# Designing a minibinder for a Clostridium DUF2922 domain-containing protein

Target sequence: MAKDLVMTFINTKGSKSNMTVKNVKDNLTTEQISNVMDLIVGKNIFETKQGDFISKSGAVLVETTKTKYNIEN

Starting binder: SEKAKDAAMTIIRAYYTLNGGEEETEKFFKKLEKKVEKFLKSSEKKSREMYRIIYGAYDEEEEEEDEGTISLTNVFNKIMKMINQ

The two are predicted to dock like this:
């Protein structure tokens, strides 16, 4: 349930910008991620304080787990 | 208007590729595109609101997000709420 994707793009100032997606599906492939990033860059729909996205840079999947410990009062 | 529609559909397609199942068809996306068009044509105020949500998403960077970070999930949810009214 806590599988989040962080996509990183290069902007016109040459710095990195992140786009996050919560609760991505199981079995997400590198090809699917790459195609989404290409779509975002190709449509050039976002405008950041650092400029437009001009290329894709990378993507990471972040998984978070929590373990509850029952502590007696 | 055409730019806002294109941006909204890009966000929707991106979201469903990453979160949706394999059954999202072009017919499904065409139906959503018509809803987006209808919403944008309904009033100038609604059109500006969608534009602000899509292109203003970066203004939320100060709450523990990295510099230049966008939540595609948040933008998607706002768009879907607008067009499903």
């Amino acid at each position: 349930m806590a599988k989040d994707l962080v996509m990183t793009f290069i902007n016109t100032k040459g710095s990195k910008s992140n786009m996050t997606v919560k609760n991505v599906k199981d079995n997400l492939t590198t090809e699917q991620i790459s195609n989404v990033m290409d779509l975002i860059v190709g449509k050039n729909i976002f405008e950041t304080k650092q400029g437009d996205f001009i290329s894709k840079s990378g993507a990471v999947l972040v998984e978070t787990t929590k373990t509850k410990y029952n502590i007696e009062n | 208007s055409e730019k806002a529609k294109d941006a909204a559909m890009t966000i929707i397609r991106a979201y469903y590729t990453l979160n949706g199942g394999e059954e999202e068809t072009e017919k499904f996306f065409k139906k959503l595109e018509k809803k987006v068009e209808k919403f944008l044509k309904s009033s100038e105020k609604k059109s500006r609101e969608m534009y602000r949500i899509i292109y203003g998403a970066y203004d939320e960077e100060e709450e523990e997000e990295d510099e230049g970070t966008i939540s595609l999930t948040n933008v998607f949810n706002k768009i879907m709420k607008m067009i499903n009214q």

Every structure here is computed, and the binding outcomes are judged from those modelled interfaces rather than measured.

## I54F, D66K and I70R

What happens when the binder's helix 3, loop and strand change together?

Prediction: Binding is essentially unchanged. Arg70 gives up isoleucine's packing on target Met19 and Phe53 but keeps the backbone pairing with target Asn18 and Thr20, which may matter more. Phe54 leans on target Phe46, while position 66 stays disengaged.

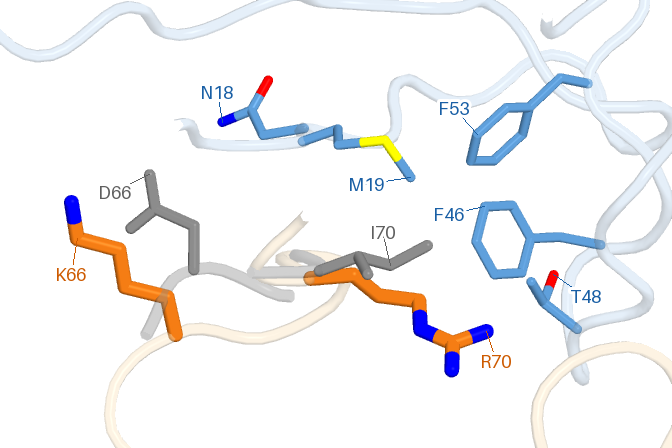
I70R and D66K near target Asn18, Met19 and Phe46, with old side chains gray, new ones orange and target residues blue. In every panel, a dashed line is a polar contact in that particular model; the text goes by what most predictions agree on, which may be fewer bonds.

## L18Q and Y58H

How do more polar residues fare in helices 1 and 3?

Prediction: Binding is far weaker, and the mutant cannot be placed reliably. Leu18 normally fills a hydrophobic pocket of target Leu5, Met7, Val21, Leu28 and Val36, an unlikely home for glutamine. Tyr58 normally rests on target Thr48 and Phe53.

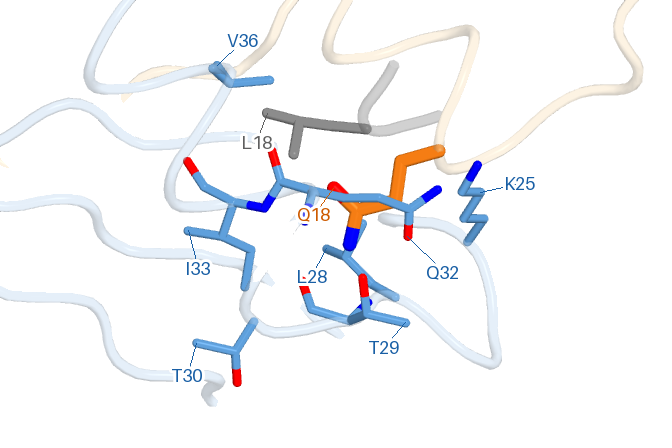
L18Q, laid onto the earlier pose, near target Leu28, Ile33 and Val36.

## R13N and A14E

What about changing two neighbors in helix 1?

Prediction: A large loss, with no trustworthy pose. The original residues only graze target Leu39 and Val36, so lost contacts explain little. Glutamate may be too large and charged for this greasy surface.

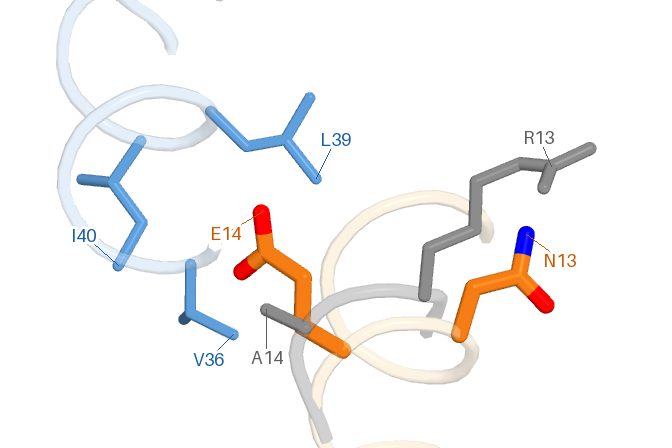
A14E and R13N near target Val36, Leu39 and Ile40.

## N19M and Y58H

How does His58 do alongside methionine in helix 1?

Prediction: Affinity is about the same. Met19 trades hydrogen bonds to the backbone of target Lys22 and Asn23 for packing on Asn23, and His58 makes no lasting contact. This points toward L18Q as the cause of the earlier loss.

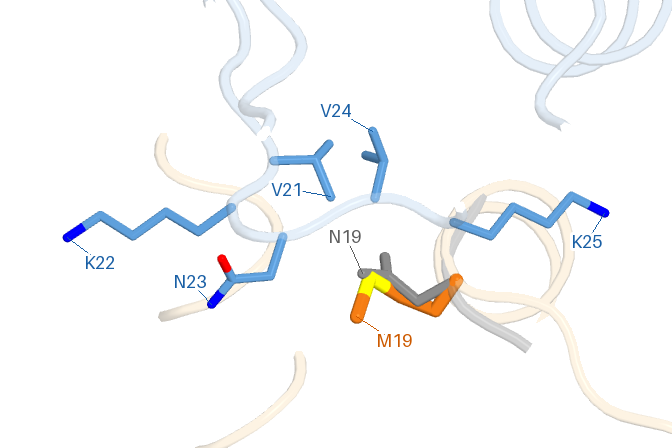
N19M beside target Lys22 and Asn23.

## Y58R, I70L and L72K

What follows from two positive charges and a strand mutation?

Prediction: Binding is reduced. The pose shifts, Arg58 only skims the target, and Leu70 moves to target Val6 and Val62. Lys72 loses leucine's packing on target Met19 and Val21 and its backbone bond to Thr20, perhaps because charge suits that nonpolar patch poorly.

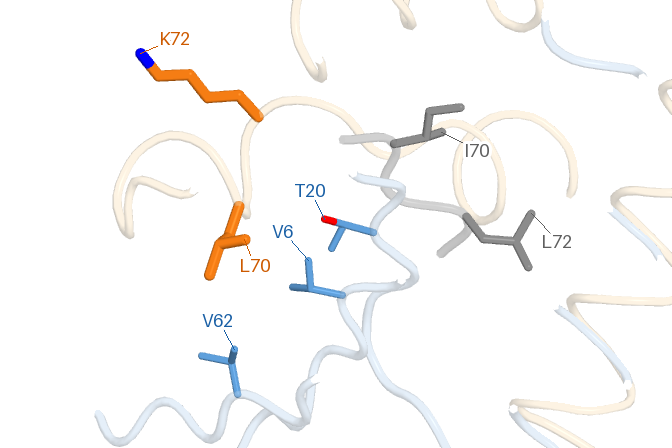
I70L and L72K, with the old binder laid onto the new pose, near target Val6, Thr20 and Val62.

## I11V and N19T

What do two small, branched residues do in helix 1?

Prediction: Binding holds level. Val11 retreats from target Ile45 and Phe46, and Thr19 drops asparagine's hydrogen bonds to the target backbone. Neither interaction appears essential.

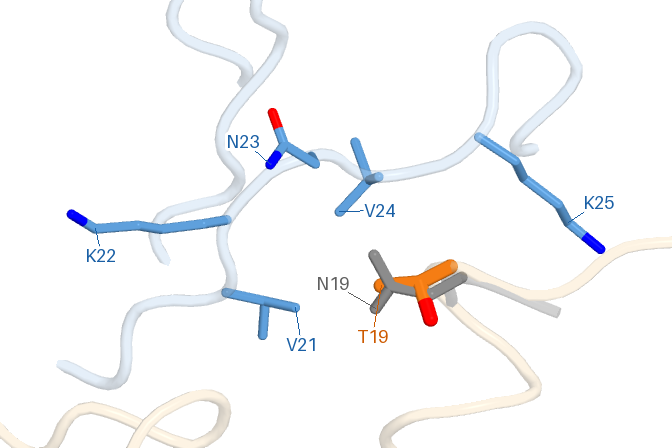
N19T beside target Val21 through Lys25.

## Y58F and E67L

How does the binder respond to losing a hydroxyl and a loop charge?

Prediction: There is no appreciable change. Phe58 leaves target Thr48 and Phe53, and Leu67 cannot make glutamate's hydrogen bond to target Gln50. A new salt bridge from binder Lys3 to target Glu47 may compensate.

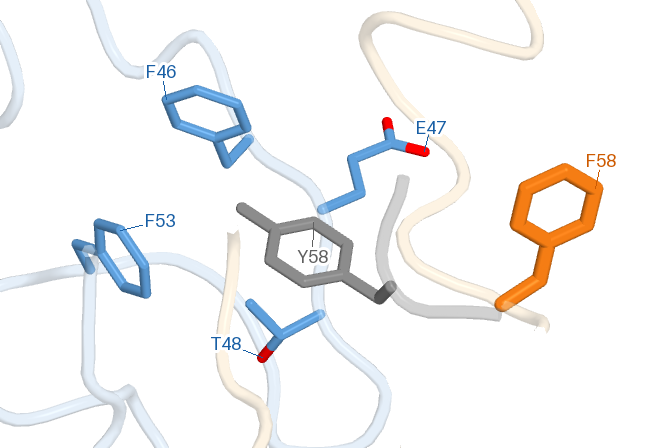
Y58F near target Phe46, Thr48 and Phe53.

## A14T, T17Q and L72D

What if helices 1 and 4 become more polar?

Prediction: This mutant is expected to be a much weaker binder. Thr14 and Gln17 both touch target Val36, but position 17 loses its backbone bond to target Lys25. Asp72 abandons target Met19, Thr20 and Val21, again suggesting that charge is unwelcome there.

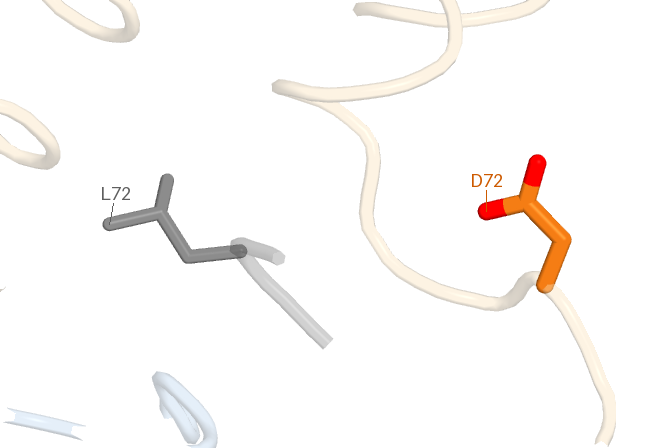
L72D, with the old binder laid onto the new pose and no target residue close enough to draw.

## D6F, L18Q and Y58L

How does Gln18 fare with two new hydrophobic residues?

Prediction: Affinity is much lower. Gln18 keeps leucine's contacts, but burying a polar amide among nonpolar side chains is probably costly. Phe6 replaces the salt bridge to target Lys43 with packing, and Leu58 lies against target Phe46, Glu47 and Thr48.

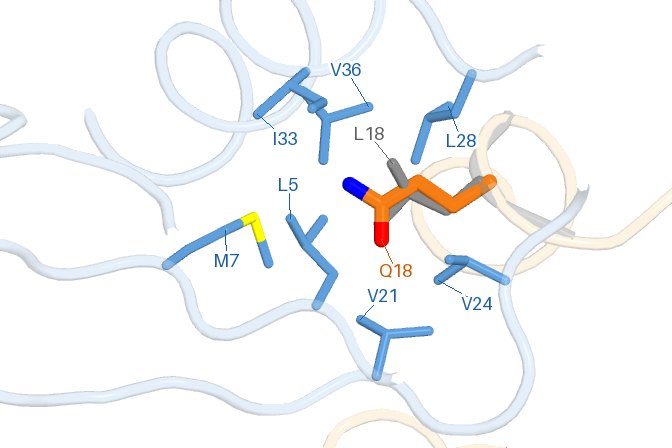
L18Q among target Leu5, Met7, Val21, Leu28 and Val36.

## D6E, D66E and E67K

What comes of reshuffling charged residues in helix 1 and the loop?

Prediction: Binding stays much the same. Glu6 preserves the salt bridge to target Lys43. Position 66 remains free, and Lys67 lets go of target Gln50 at no evident cost.

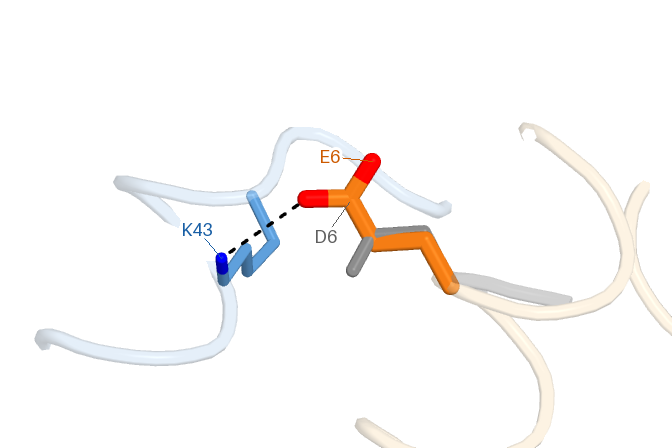
D6E beside target Lys43.

## L18F and Y58R

What does an aromatic ring at 18 do, paired with arginine at 58?

Prediction: Neither a gain nor a loss. Phe18 keeps leucine's contacts and also reaches target Ile33, so the pocket seems to accept a larger hydrophobic group. Arg58 has only glancing contact where tyrosine packed.

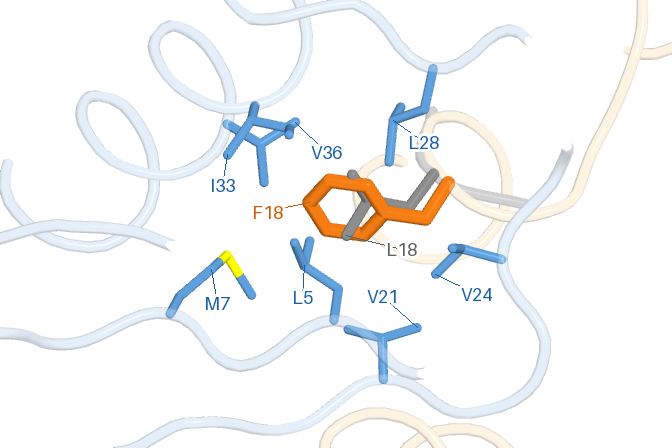
L18F among target Leu5, Met7, Val21, Leu28 and Ile33.

## A7P and L72K

How do proline in helix 1 and lysine in helix 4 combine?

Prediction: Binding falls sharply. Pro7 still touches target Ile45, though proline can distort a helix. Lys72 swaps target Met19, Thr20 and Val21 for Phe46, and binder Ile70 loses its backbone pairing with target Asn18. Either mutation could be responsible.

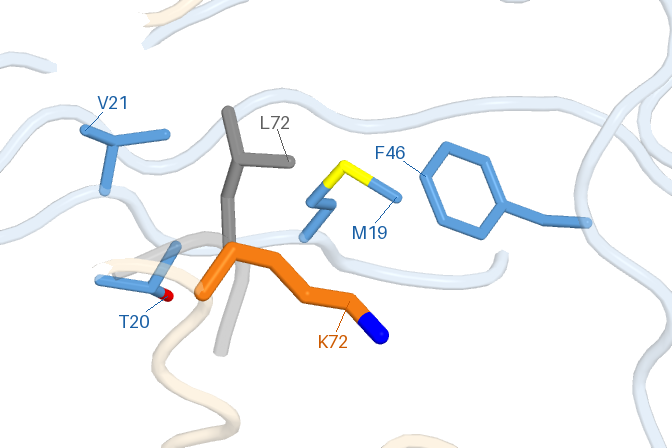
L72K near target Met19, Val21 and Phe46.

## N19T, Y55R and G68N

What happens when Thr19 joins mutations in helix 3 and the loop?

Prediction: Binding is stronger, making this the best design so far. Where Tyr55 packed on target Ile45, Arg55 forms a salt bridge with target Glu47 and hydrogen bonds to the backbone of Asn44 and Glu47. Thr19 contacts the target only lightly, and Asn68 keeps glycine's backbone bond to target Asn18. Arg55 is the likeliest contributor, though it is not tested alone. All three mutations carry forward.

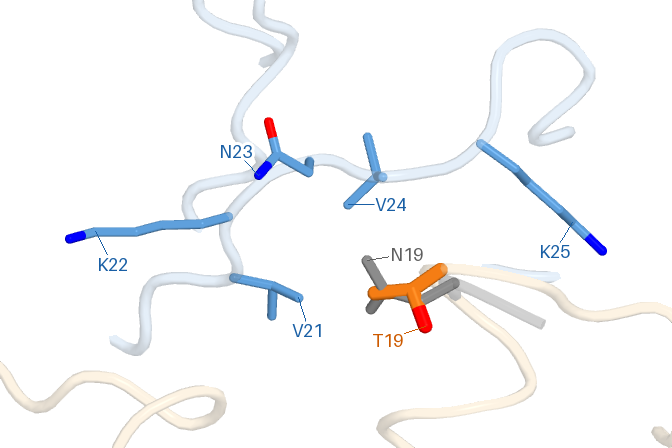
N19T beside target Val21 through Lys25.

## T19H, A57Y and E67D

How does this new design take two rings and a shorter acid?

Prediction: Affinity is lower. His19 restores hydrogen bonds to the backbone of target Lys22 and Asn23, but binder Thr17 loses its bond to target Lys25. Tyr57 forfeits alanine's packing on target Phe46, possibly through excess bulk. Asp67, like glutamate, just brushes target Lys49.

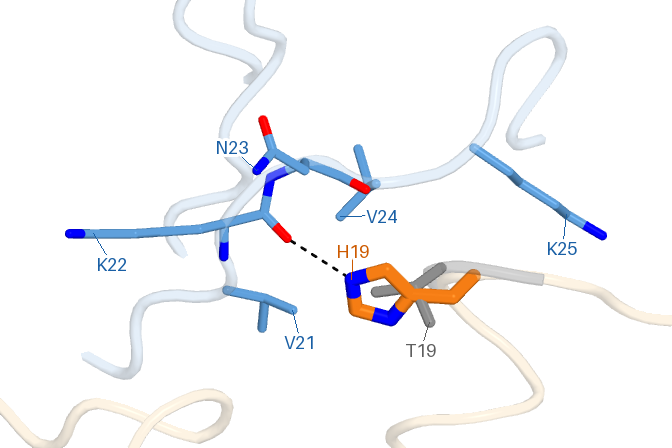
T19H beside target Lys22, Asn23 and Lys25.

## I11V and T73L

What does Val11 do together with leucine in helix 4?

Prediction: Binding is improved, and both mutations join the best design so far. The local contacts don't explain it: Val11 loosens its hold on target Ile45 and Phe46, and Leu73 loses threonine's hydrogen bond to target Lys22. Binder Arg55 gains a salt bridge to target Asp52, so the benefit may be indirect.

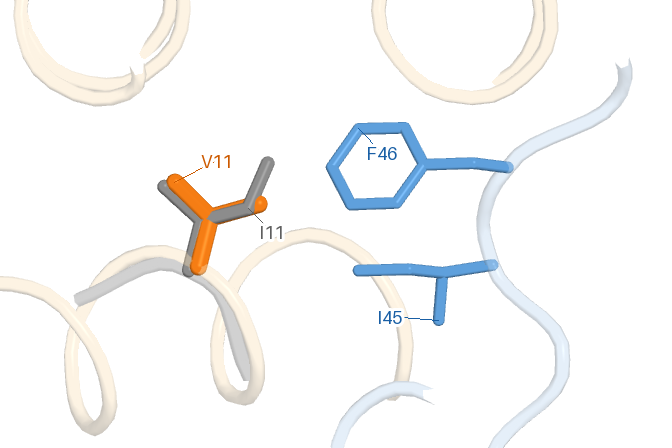
I11V near target Ile45 and Phe46.

## L18I, I54L and R55T

What if leucine and isoleucine trade places and position 55 becomes threonine?

Prediction: A steep loss against the best design so far. Thr55 cannot make arginine's salt bridges to target Glu47 and Asp52. Leu54 slackens against target Ile45 and Phe46, and Ile18 touches target Val24 but misses Leu28 and Ile33. All three may contribute.

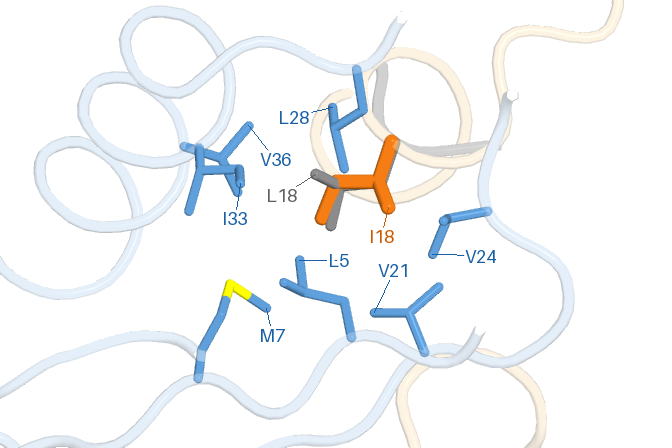
L18I among target Val21, Val24, Leu28 and Ile33.

## L18I, N68E and L72F

How does Ile18 fare with changes in the loop and helix 4?

Prediction: Binding is much weaker. Ile18 misses target Leu28, Ile33 and Val36, suggesting that branching near the backbone fits the pocket poorly. Glu68 keeps the backbone bond to target Asn18, and Phe72 retains leucine's contacts while adding target Phe46. Ile18 is the main suspect, but is not isolated.

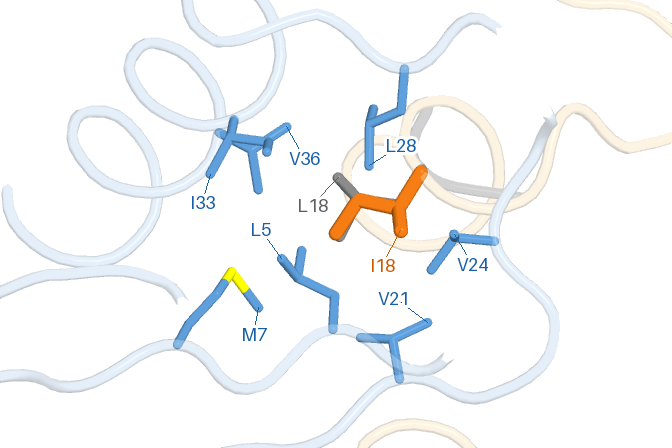
L18I among target Leu5, Met7, Leu28, Ile33 and Val36.

## What this target wants from a binder

The best design overall carries I11V, N19T, Y55R, G68N and T73L. Its interface is modelled with confidence, and its predicted binding is far stronger than the starting binder's.

Final binder: SEKAKDAAMTVIRAYYTLTGGEEETEKFFKKLEKKVEKFLKSSEKKSREMYRIIRGAYDEEEEEEDENTISLLNVFNKIMKMINQ

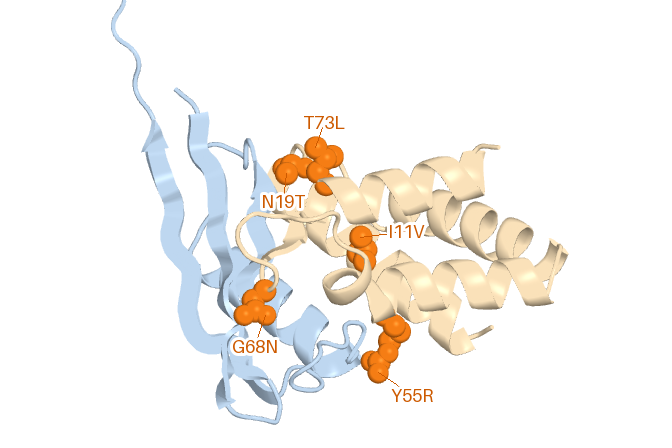
The final complex, with the target pale blue, the binder pale orange and mutated side chains as orange spheres.

The predictions favor two hydrophobic anchors. Binder position 18 suits leucine, or phenylalanine, in the pocket around target Met7, Val21 and Leu28. Position 72 suits leucine against target Met19 and Val21. Just before it, binder residues 68 and 70 pair with the target's strand through their backbones and tolerate some side-chain variation.

In helix 3, the predictions favor Arg55 facing target Glu47 and Asp52, with Ile54 and a small Ala57 against target Phe46. Binder Tyr58 packs broadly in the final design, although it is replaceable in the starting one. Binder Ala7, Thr10 and Thr17 complete the interface along helix 1.

The mutations to avoid, each seen only in combinations with weaker predicted binding, are chiefly glutamine or isoleucine at 18, a charge at 72, anything larger than alanine at 14, proline at 7, threonine at 55 and tyrosine at 57.